A leucine on one of the target's helices lay at the centre of the modelled binding site, with the nanobody's CDR1 and CDR2 gathered around it. The target was a four-helix bundle protein from Salinivibrio, possibly one domain of a longer chain.

Target sequence: MRFKKLKVWQSACRLSCDIYKTMRTCNDYGFKDQITRSGLSIPSNIAEGEERESVKDQLRFLNIAKSSTAELITQIYIGIEIGYIEKTAGLSWINDAETIAASIGRLSKTKQTRINEDPADYMHPDN

Starting nanobody sequence: QVQLQESGGGLVQAGGSLRLSCAASGNTFSKSLMGWYRQAPGKEREFVAAITTLGFTVYADSVKGRFTISRDNAKNTVYLQMNSLKPEDTAVYYCASTNNGYWGQGTQVTVSS

Predicted starting complex, target first:
């Protein structure tokens, strides 16, 4: 599977796992459910996009993954402010999410510059 | 790999202002989570403020509304603007790249009543 070699996918998986482990003790199940879903959505959409035939579909899933980083950042910020997430741990996650969003943007730009149409010869970017 | 140098500390009267600077060397500043910590004599080092690579900020409750962290990625510099200073803000202030474990040597801030 090509997506397993993407550093952005590996980083997104690590972030999602960290959020799940930390939120295990959270008693606000609504907040826990929302933030873990947002974190999981990032690597899931990266992987699904990589398995799509058309570059247009690949870009659509990457856009969903990037939007999920913004959603996650918002939820982490709120979690910090309401005391569910320790400030320095939450900031580290926000910084990781920002890095992931930038990497998704670079991957999307690489795919955008390919000449191939649907179904496109997808070439794995160096990231 | 990253060297951090604080400056801008000093003696100031209560209610006054200071601006701390932290110059970073190294190629990874623009990707670094940067922060300020402080340590008063006989106390543990405590979190003051931090700023992410894209400028998201978080503050300790004790300084929120009075301190502002900012960064200039072109100059590899992070700043802490400290307003409405109180004697309890007296401490050595450390700049840190906490996701990489790098710390500056610290700069003394003394707030007189």
């Amino acid at each position: 599977m090509r997506f397993k070699k993407l550093k952005v996918w590996q980083s997104a998986c690590r972030l999602s796992c960290d959020i799940y482990k930390t939120m295990r003790t959270c008693n606000d199940y609504g907040f826990k459910d929302q933030i873990t879903r947002s974190g999981l959505s990032i690597p899931s959409n990266i992987a699904e996009g990589e398995e799509r035939e058309s570059v247009k579909d690949q870009l659509r899933f990457l856009n969903i993954a990037k939007s999920s980083t913004a959603e996650l950042i918002t939820q982490i910020y709120i979690g910090i402010e309401i005391g569910y997430i320790e400030k320095t741990a939450g900031l580290s996650w926000i910084n990781d999410a920002e890095t992931i969003a930038a990497s998704i943007g670079r991957l999307s730009k690489t795919k955008q510059t390919r000449i191939n149409e649907d179904p496109a010869d997808y070439m794995h970017p160096d990231n | 790999q990253v060297q951090l140098q604080e400056s801008g500390g000093g003696l100031v009267q209560a209610g006054g202002s200071l601006r701390l600077s932290c110059a970073a060397s190294g190629n990874t500043f623009s990707k670094s989570l940067m922060g300020w910590y402080r340590q008063a004599p006989g106390k543990e080092r405590e979190f003051v403020a931090a700023i992410t690579t894209l400028g998201f900020t978080v503050y300790a409750d004790s300084v929120k509304g009075r301190f502002t962290i900012s960064r200039d990625n072109a100059k590899n510099t992070v700043y802490l603007q400290m307003n409405s200073l109180k004697p309890e803000d007296t401490a050595v202030y450390y700049c840190a790249s906490t996701n990489n474990g790098y710390w500056g040597q610290g700069t003394q801030v003394t707030v007189s009543s």

Numbering runs sequentially along each chain and follows no antibody scheme. All structures and binding effects here were computed, and would need testing at the bench.

That leucine, target L91, was covered by nanobody L33, A50, T52 and V58. Nearby, the nanobody's T53 hydrogen-bonded to target N95, and its T52 and L54 backbone to target E98. Nanobody F56 rested on target Y77 and I94, and F47 on target T88, while D61 and K64 formed salt bridges with target K87 and E81, respectively. Each design below was built from the parent, the best nanobody up to that point.

T52->A/Y59->K was predicted to destabilize the complex severely. In the parent, T52 lay against target L91, I94 and N95 while bonding to E98, whereas Y59 only grazed target K87. Alanine has no hydroxyl to offer, and lysine would bring positive charge toward K87. Either may explain why no reliable binding mode emerged.

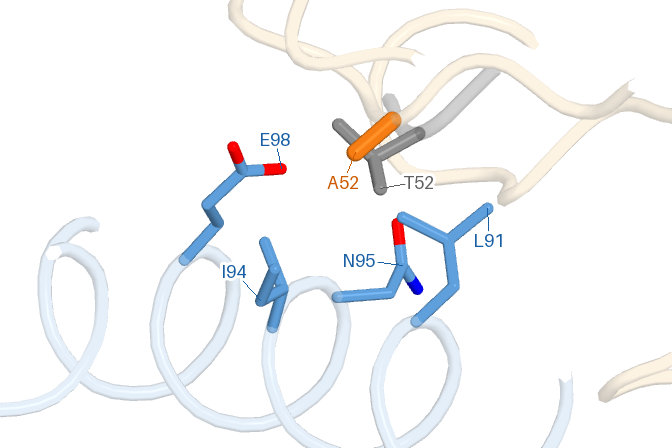
T52->A near target L91, I94, N95 and E98, with the old side chain gray, the new one orange and target residues blue. Dashes in these pictures mark polar contacts in a single prediction; the text follows the consensus of the predictions, so the two can differ.

L33->F/T53->I/N99->T was predicted to be highly deleterious, and the nanobody could not be placed with confidence. L33 had nestled against target L91, S92 and N95, where a rigid ring might not fit. Isoleucine at 53 removed a hydroxyl able to bond to target N95, which N99 in CDR3 had hardly reached.

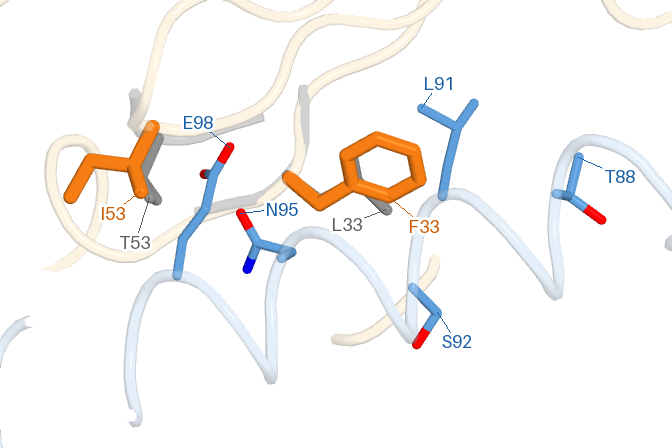
L33->F/T53->I overlaid on the parent's pose, beside target L91, S92 and N95.

L33->Q/L54->R/V58->Q greatly underperformed in silico. It put polar glutamines at two positions covering target L91, probably a poor match for that greasy side chain. An arginine at 54 could in principle pair with target E98, but the model offered no dependable complex in which to check.

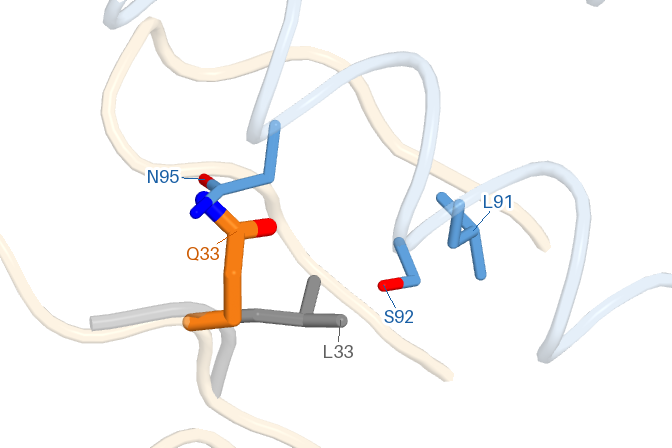
L33->Q overlaid on the parent's pose, facing target L91, S92 and N95.

L33->R/T53->I was predicted to diminish binding sharply, leaving the orientation unresolved. Arginine brought a long, charged side chain to the leucine's place against target L91, and the T53 hydroxyl facing target N95 was again lost. Burying a charge and stranding a polar partner are both plausible costs.

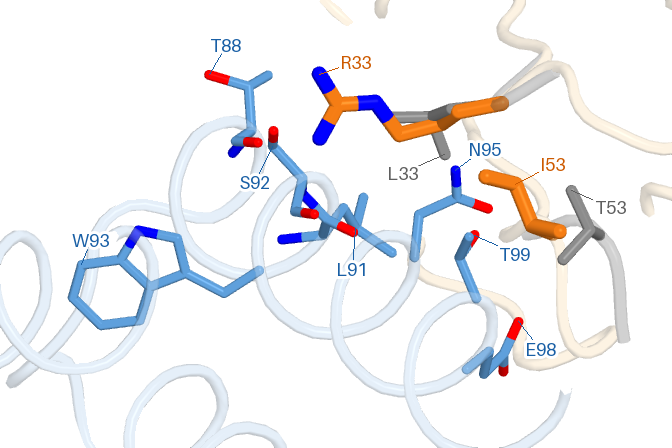
L33->R/T53->I on the parent's pose, with target L91, S92, N95 and E98.

With L33->V/L54->I/F56->Y, predicted binding fell steeply and no convincing pose remained. Although these mutations look conservative, valine reaches less far than L33 did toward target L91, and isoleucine branches close to the backbone that bonded to target E98. Tyrosine added a hydroxyl to the ring lying on target Y77 and I94. Their effects could not be separated.

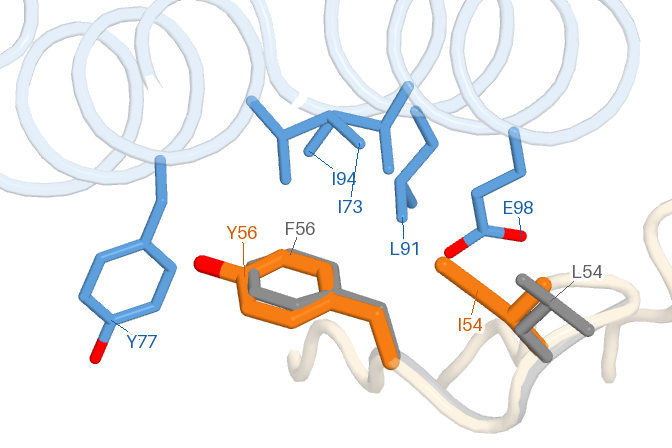
L54->I/F56->Y superimposed on the parent's pose, near target Y77, I94 and E98.

S32->T/T52->F/Y59->W was predicted to be very deleterious. S32 and Y59 had only brushed the target, so T52 was the likeliest source of trouble. Phenylalanine cannot bond to target E98 as threonine did, and may be too large for the space beside L91 and I94. The modelled complex was too uncertain to confirm this.

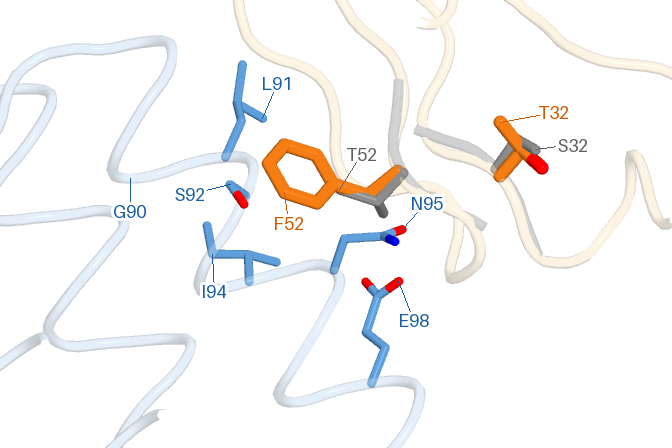
S32->T/T52->F on the parent's pose, next to target L91, I94, N95 and E98.

L54->G/V58->A was predicted to boost binding substantially and became the new parent. Glycine gave up the leucine's packing on target E98 but kept the backbone hydrogen bond, and alanine still touched target K87 and L91. In this model, nanobody F56 also reached target I73, while the backbones of K31 and Y59 bonded to target N95 and K87, respectively. Trimming the side chains may have let CDR2 settle more comfortably on the helix, though neither mutation was tried alone.

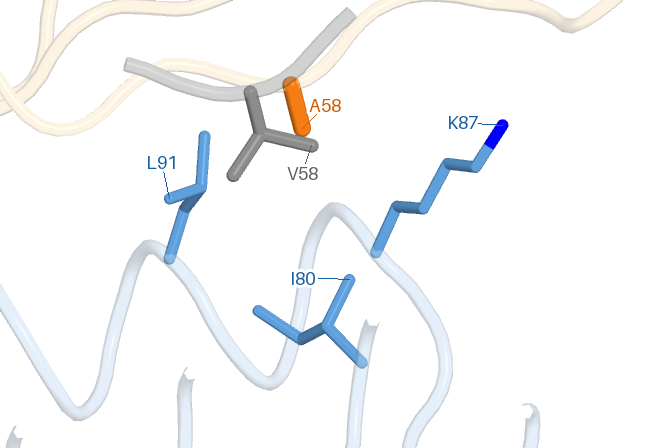
V58->A alongside target I80, K87 and L91.

F56->Y/Y59->E underperformed this parent in silico. The tyrosine stayed on target Y77 and I94 but lost the contact with I73, suggesting that a hydroxyl was unwelcome in this nonpolar patch. E59 kept the backbone bond to target K87 without gaining a salt bridge to it.

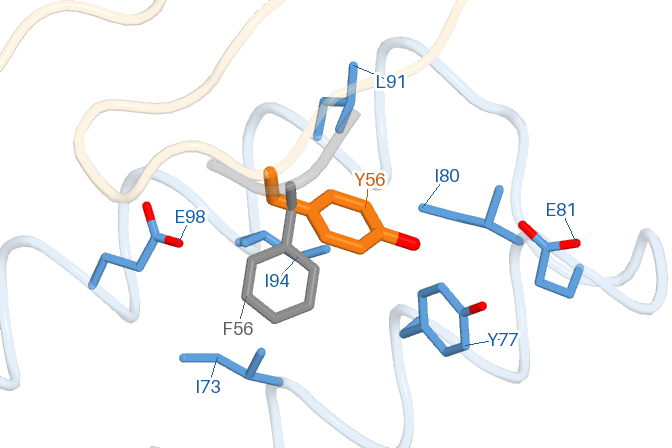
F56->Y among target I73, Y77 and I94.

L33->F/G54->D/A58->F was predicted to destabilize the complex greatly, and no trustworthy pose was found. Two aromatic rings replaced smaller side chains on target L91, probably crowding it. Aspartate also placed a negative charge where glycine had bonded to the acidic target E98.

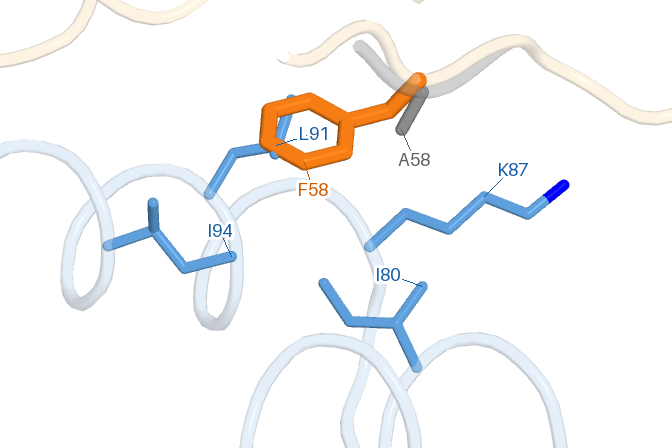
A58->F laid over the parent's pose, against target I80, K87, L91 and I94.

For K31->S/A50->F, the prediction was much diminished binding with no settled orientation. K31 had bonded to target N95 through its backbone, which serine could also do, and its charge had sat unfavorably near target R106. That leaves A50 as the stronger suspect, since it only skimmed target L91 and may have had no room for a ring.

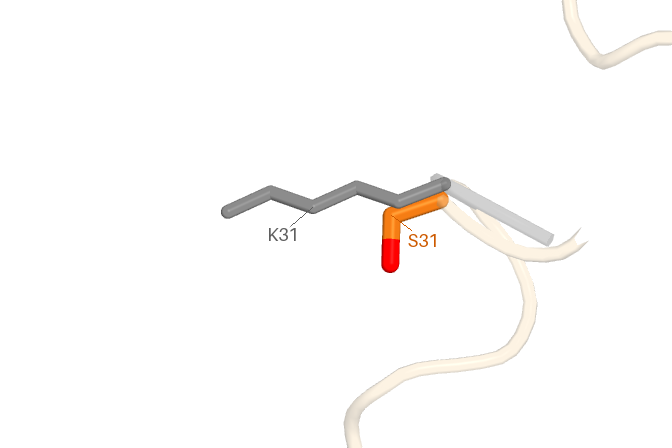
K31->S on the parent's pose, with no target residue near enough to be drawn.

T52->S/F56->Y was predicted to be strongly deleterious. Serine retains a hydroxyl for target E98 but lacks threonine's methyl group for packing near L91 and I94. F56->Y had been compatible with a defined complex when paired with Y59->E, whereas here none emerged. This hinted that the methyl mattered, without proving it.

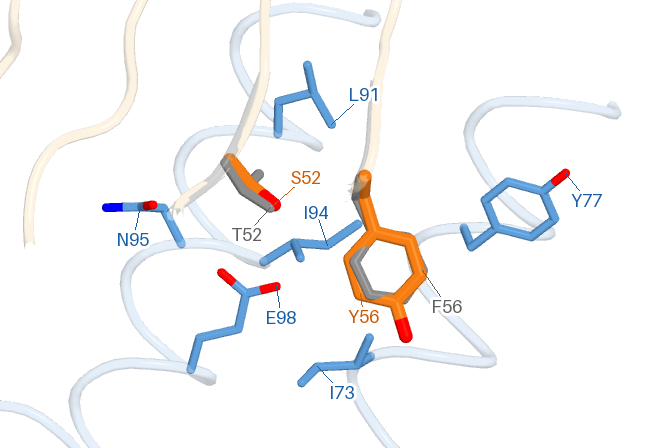
T52->S/F56->Y overlaid on the parent's pose, with target I73, Y77, L91, I94 and E98.

G54->H/G55->K/N99->T fell far short of the parent in silico and could not be positioned reliably. G54 had bonded to target E98, while G55 and N99 made only glancing contacts. Glycines allow backbone shapes that other residues resist, so replacing both may have strained the CDR2 turn, despite the lysine's complementary charge.

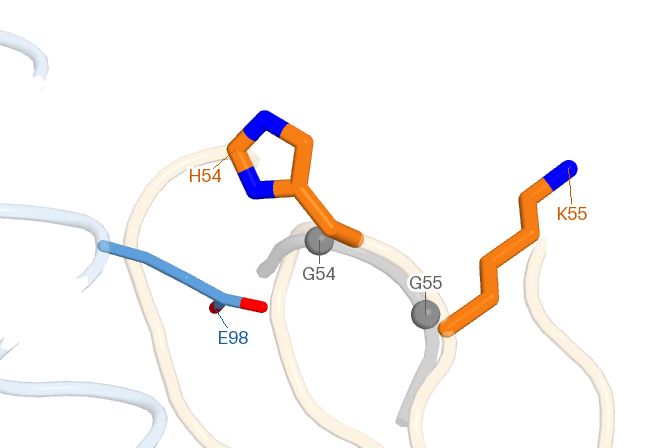
G54->H/G55->K near target E98.

T52->I/A58->G was predicted to diminish binding drastically, with no credible complex to inspect. Isoleucine is branched like threonine but cannot hydrogen-bond to target E98. Glycine removed the methyl that had touched target K87 and L91, so the smaller residue here may have gone a step too far.

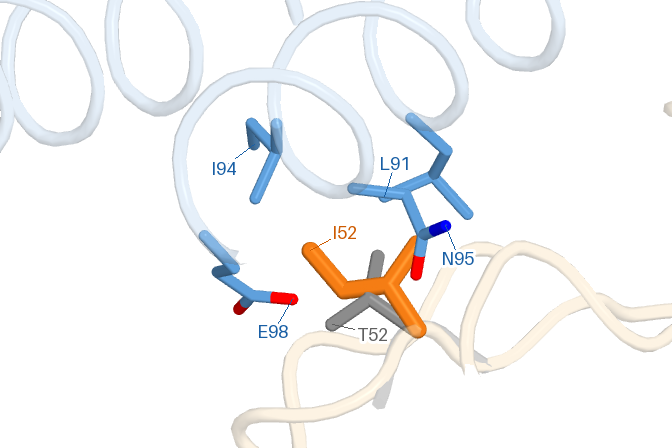
T52->I placed on the parent's pose, beside target L91, I94, N95 and E98.

A large destabilization was predicted for G54->R/G55->L/Y59->R. Once more, a positive charge near target E98 did not yield a clear binding mode when both glycines were replaced. Y59 had bonded to target K87 through its backbone, and arginine there may have added repulsion.

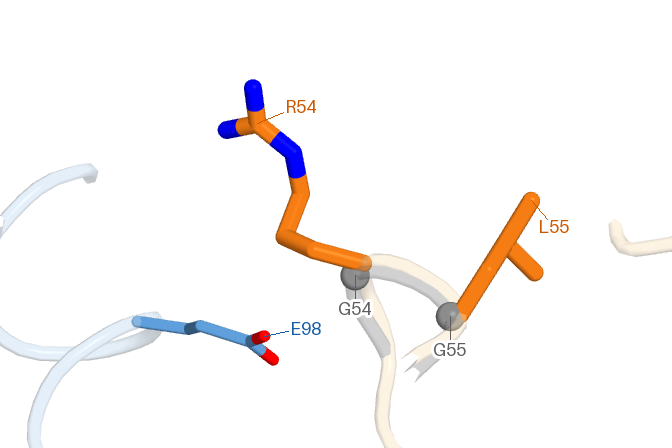
G54->R/G55->L beside target E98.

T28->I/T57->L/N100->R was predicted to be beneficial and was carried forward as the parent. Positions 28 and 100 made no persistent contact with the target before or after, and L57 only grazed target L91, as the threonine had. The contacts therefore did not explain the gain.

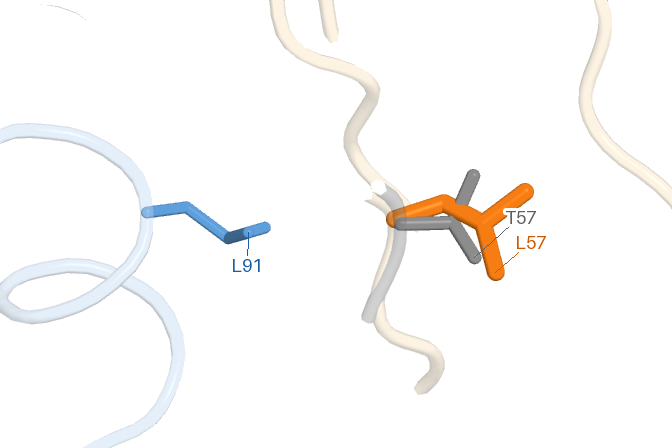
T57->L near target L91.

L57->T/A58->V, which restored two starting residues, was predicted to destabilize the complex markedly. Valine kept the contacts with target K87 and L91 and added I80, and nanobody K64 regained its salt bridge with target E81. However, T57 no longer touched the target steadily, and T52 lost its packing on target L91. The bulkier valine may have tilted CDR2, trading a central contact for peripheral ones, though the change at 57 could share the blame.

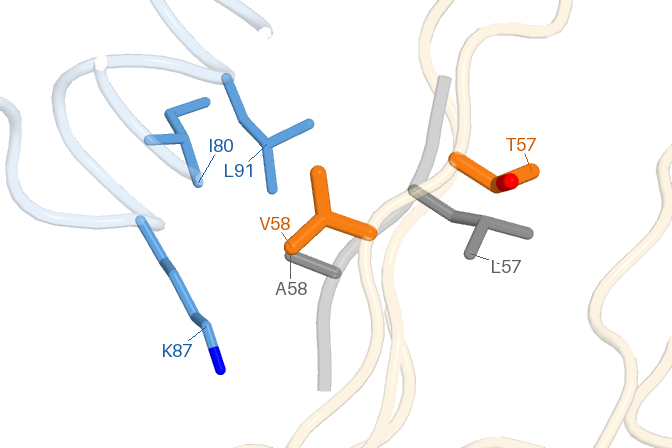
L57->T/A58->V with target I80, K87 and L91.

G54->A/F56->I underperformed by a wide margin in silico, and its pose was undetermined. Isoleucine probably could not span target I73, Y77 and I94 as the flat phenylalanine ring had. Alanine may also have stiffened the turn at target E98, although the starting leucine there had allowed a modelled complex.

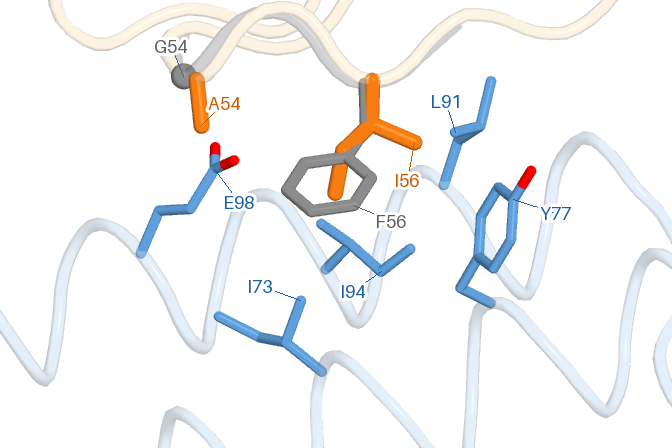
G54->A/F56->I over the parent's pose, near target I73, Y77, I94 and E98.

T52->R/G55->T/L57->V was predicted to be severely deleterious and gave no firm placement. Arginine could complement target E98, but it is far longer than the threonine that had fitted against L91, I94 and N95. Branched residues at 55 and 57, both previously in light contact with the target, may also have disturbed the loop.

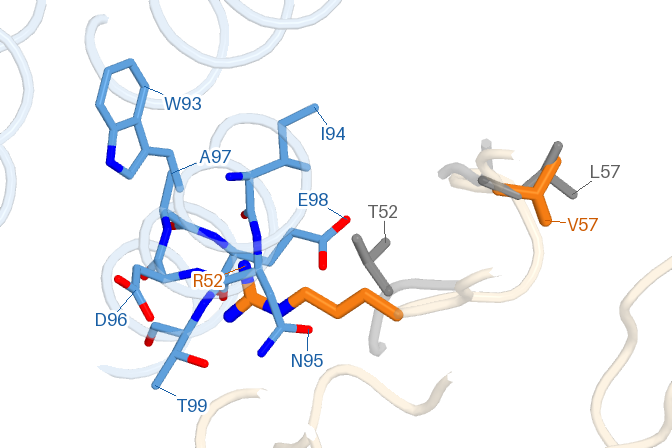
T52->R/L57->V on the parent's pose, with target I94, N95 and E98.

The best design overall carried T28->I/L54->G/T57->L/V58->A/N100->R. It far outperformed the starting nanobody in silico, and its interface was predicted with moderate confidence.

Final nanobody sequence: QVQLQESGGGLVQAGGSLRLSCAASGNIFSKSLMGWYRQAPGKEREFVAAITTGGFLAYADSVKGRFTISRDNAKNTVYLQMNSLKPEDTAVYYCASTNRGYWGQGTQVTVSS

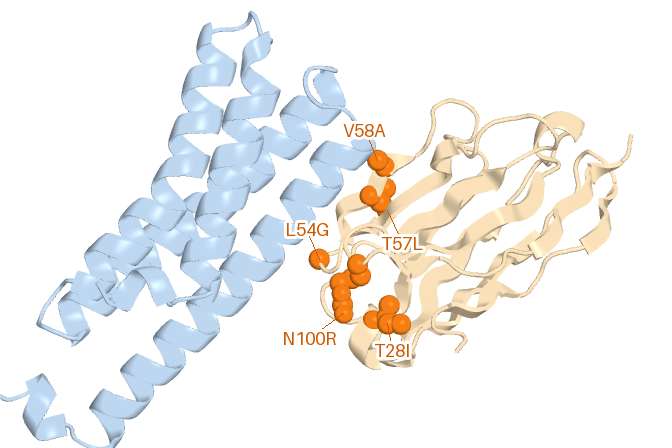
The final complex, with the target pale blue, the nanobody pale orange and side chains that differ from the start as orange spheres.

For this target, the predictions favor a close fit around its L91 and hydrogen bonds to its N95 and E98. On the nanobody, that means a medium-sized aliphatic leucine at 33, threonines at 52 and 53, and an unsubstituted phenylalanine ring at 56 for target I73, Y77 and I94. Small residues are favored along the rest of CDR2, namely alanine at 50 and 58 and glycine at 54 and 55. Backbone bonds from 31, 53, 54 and 59, F47 on target T88, and the salt bridge from D61 to target K87 complete the modelled interface. I28, L57 and R100 are worth keeping as a set, although their predicted benefit is unexplained.

The predictions argue against bulky or charged side chains over target L91, replacing T52 even with a close relative, and giving up the glycine turn to pursue a charge pair with target E98. Because every design combined mutations, these preferences are inferences from recurring patterns, and the effect of each single residue remains untested.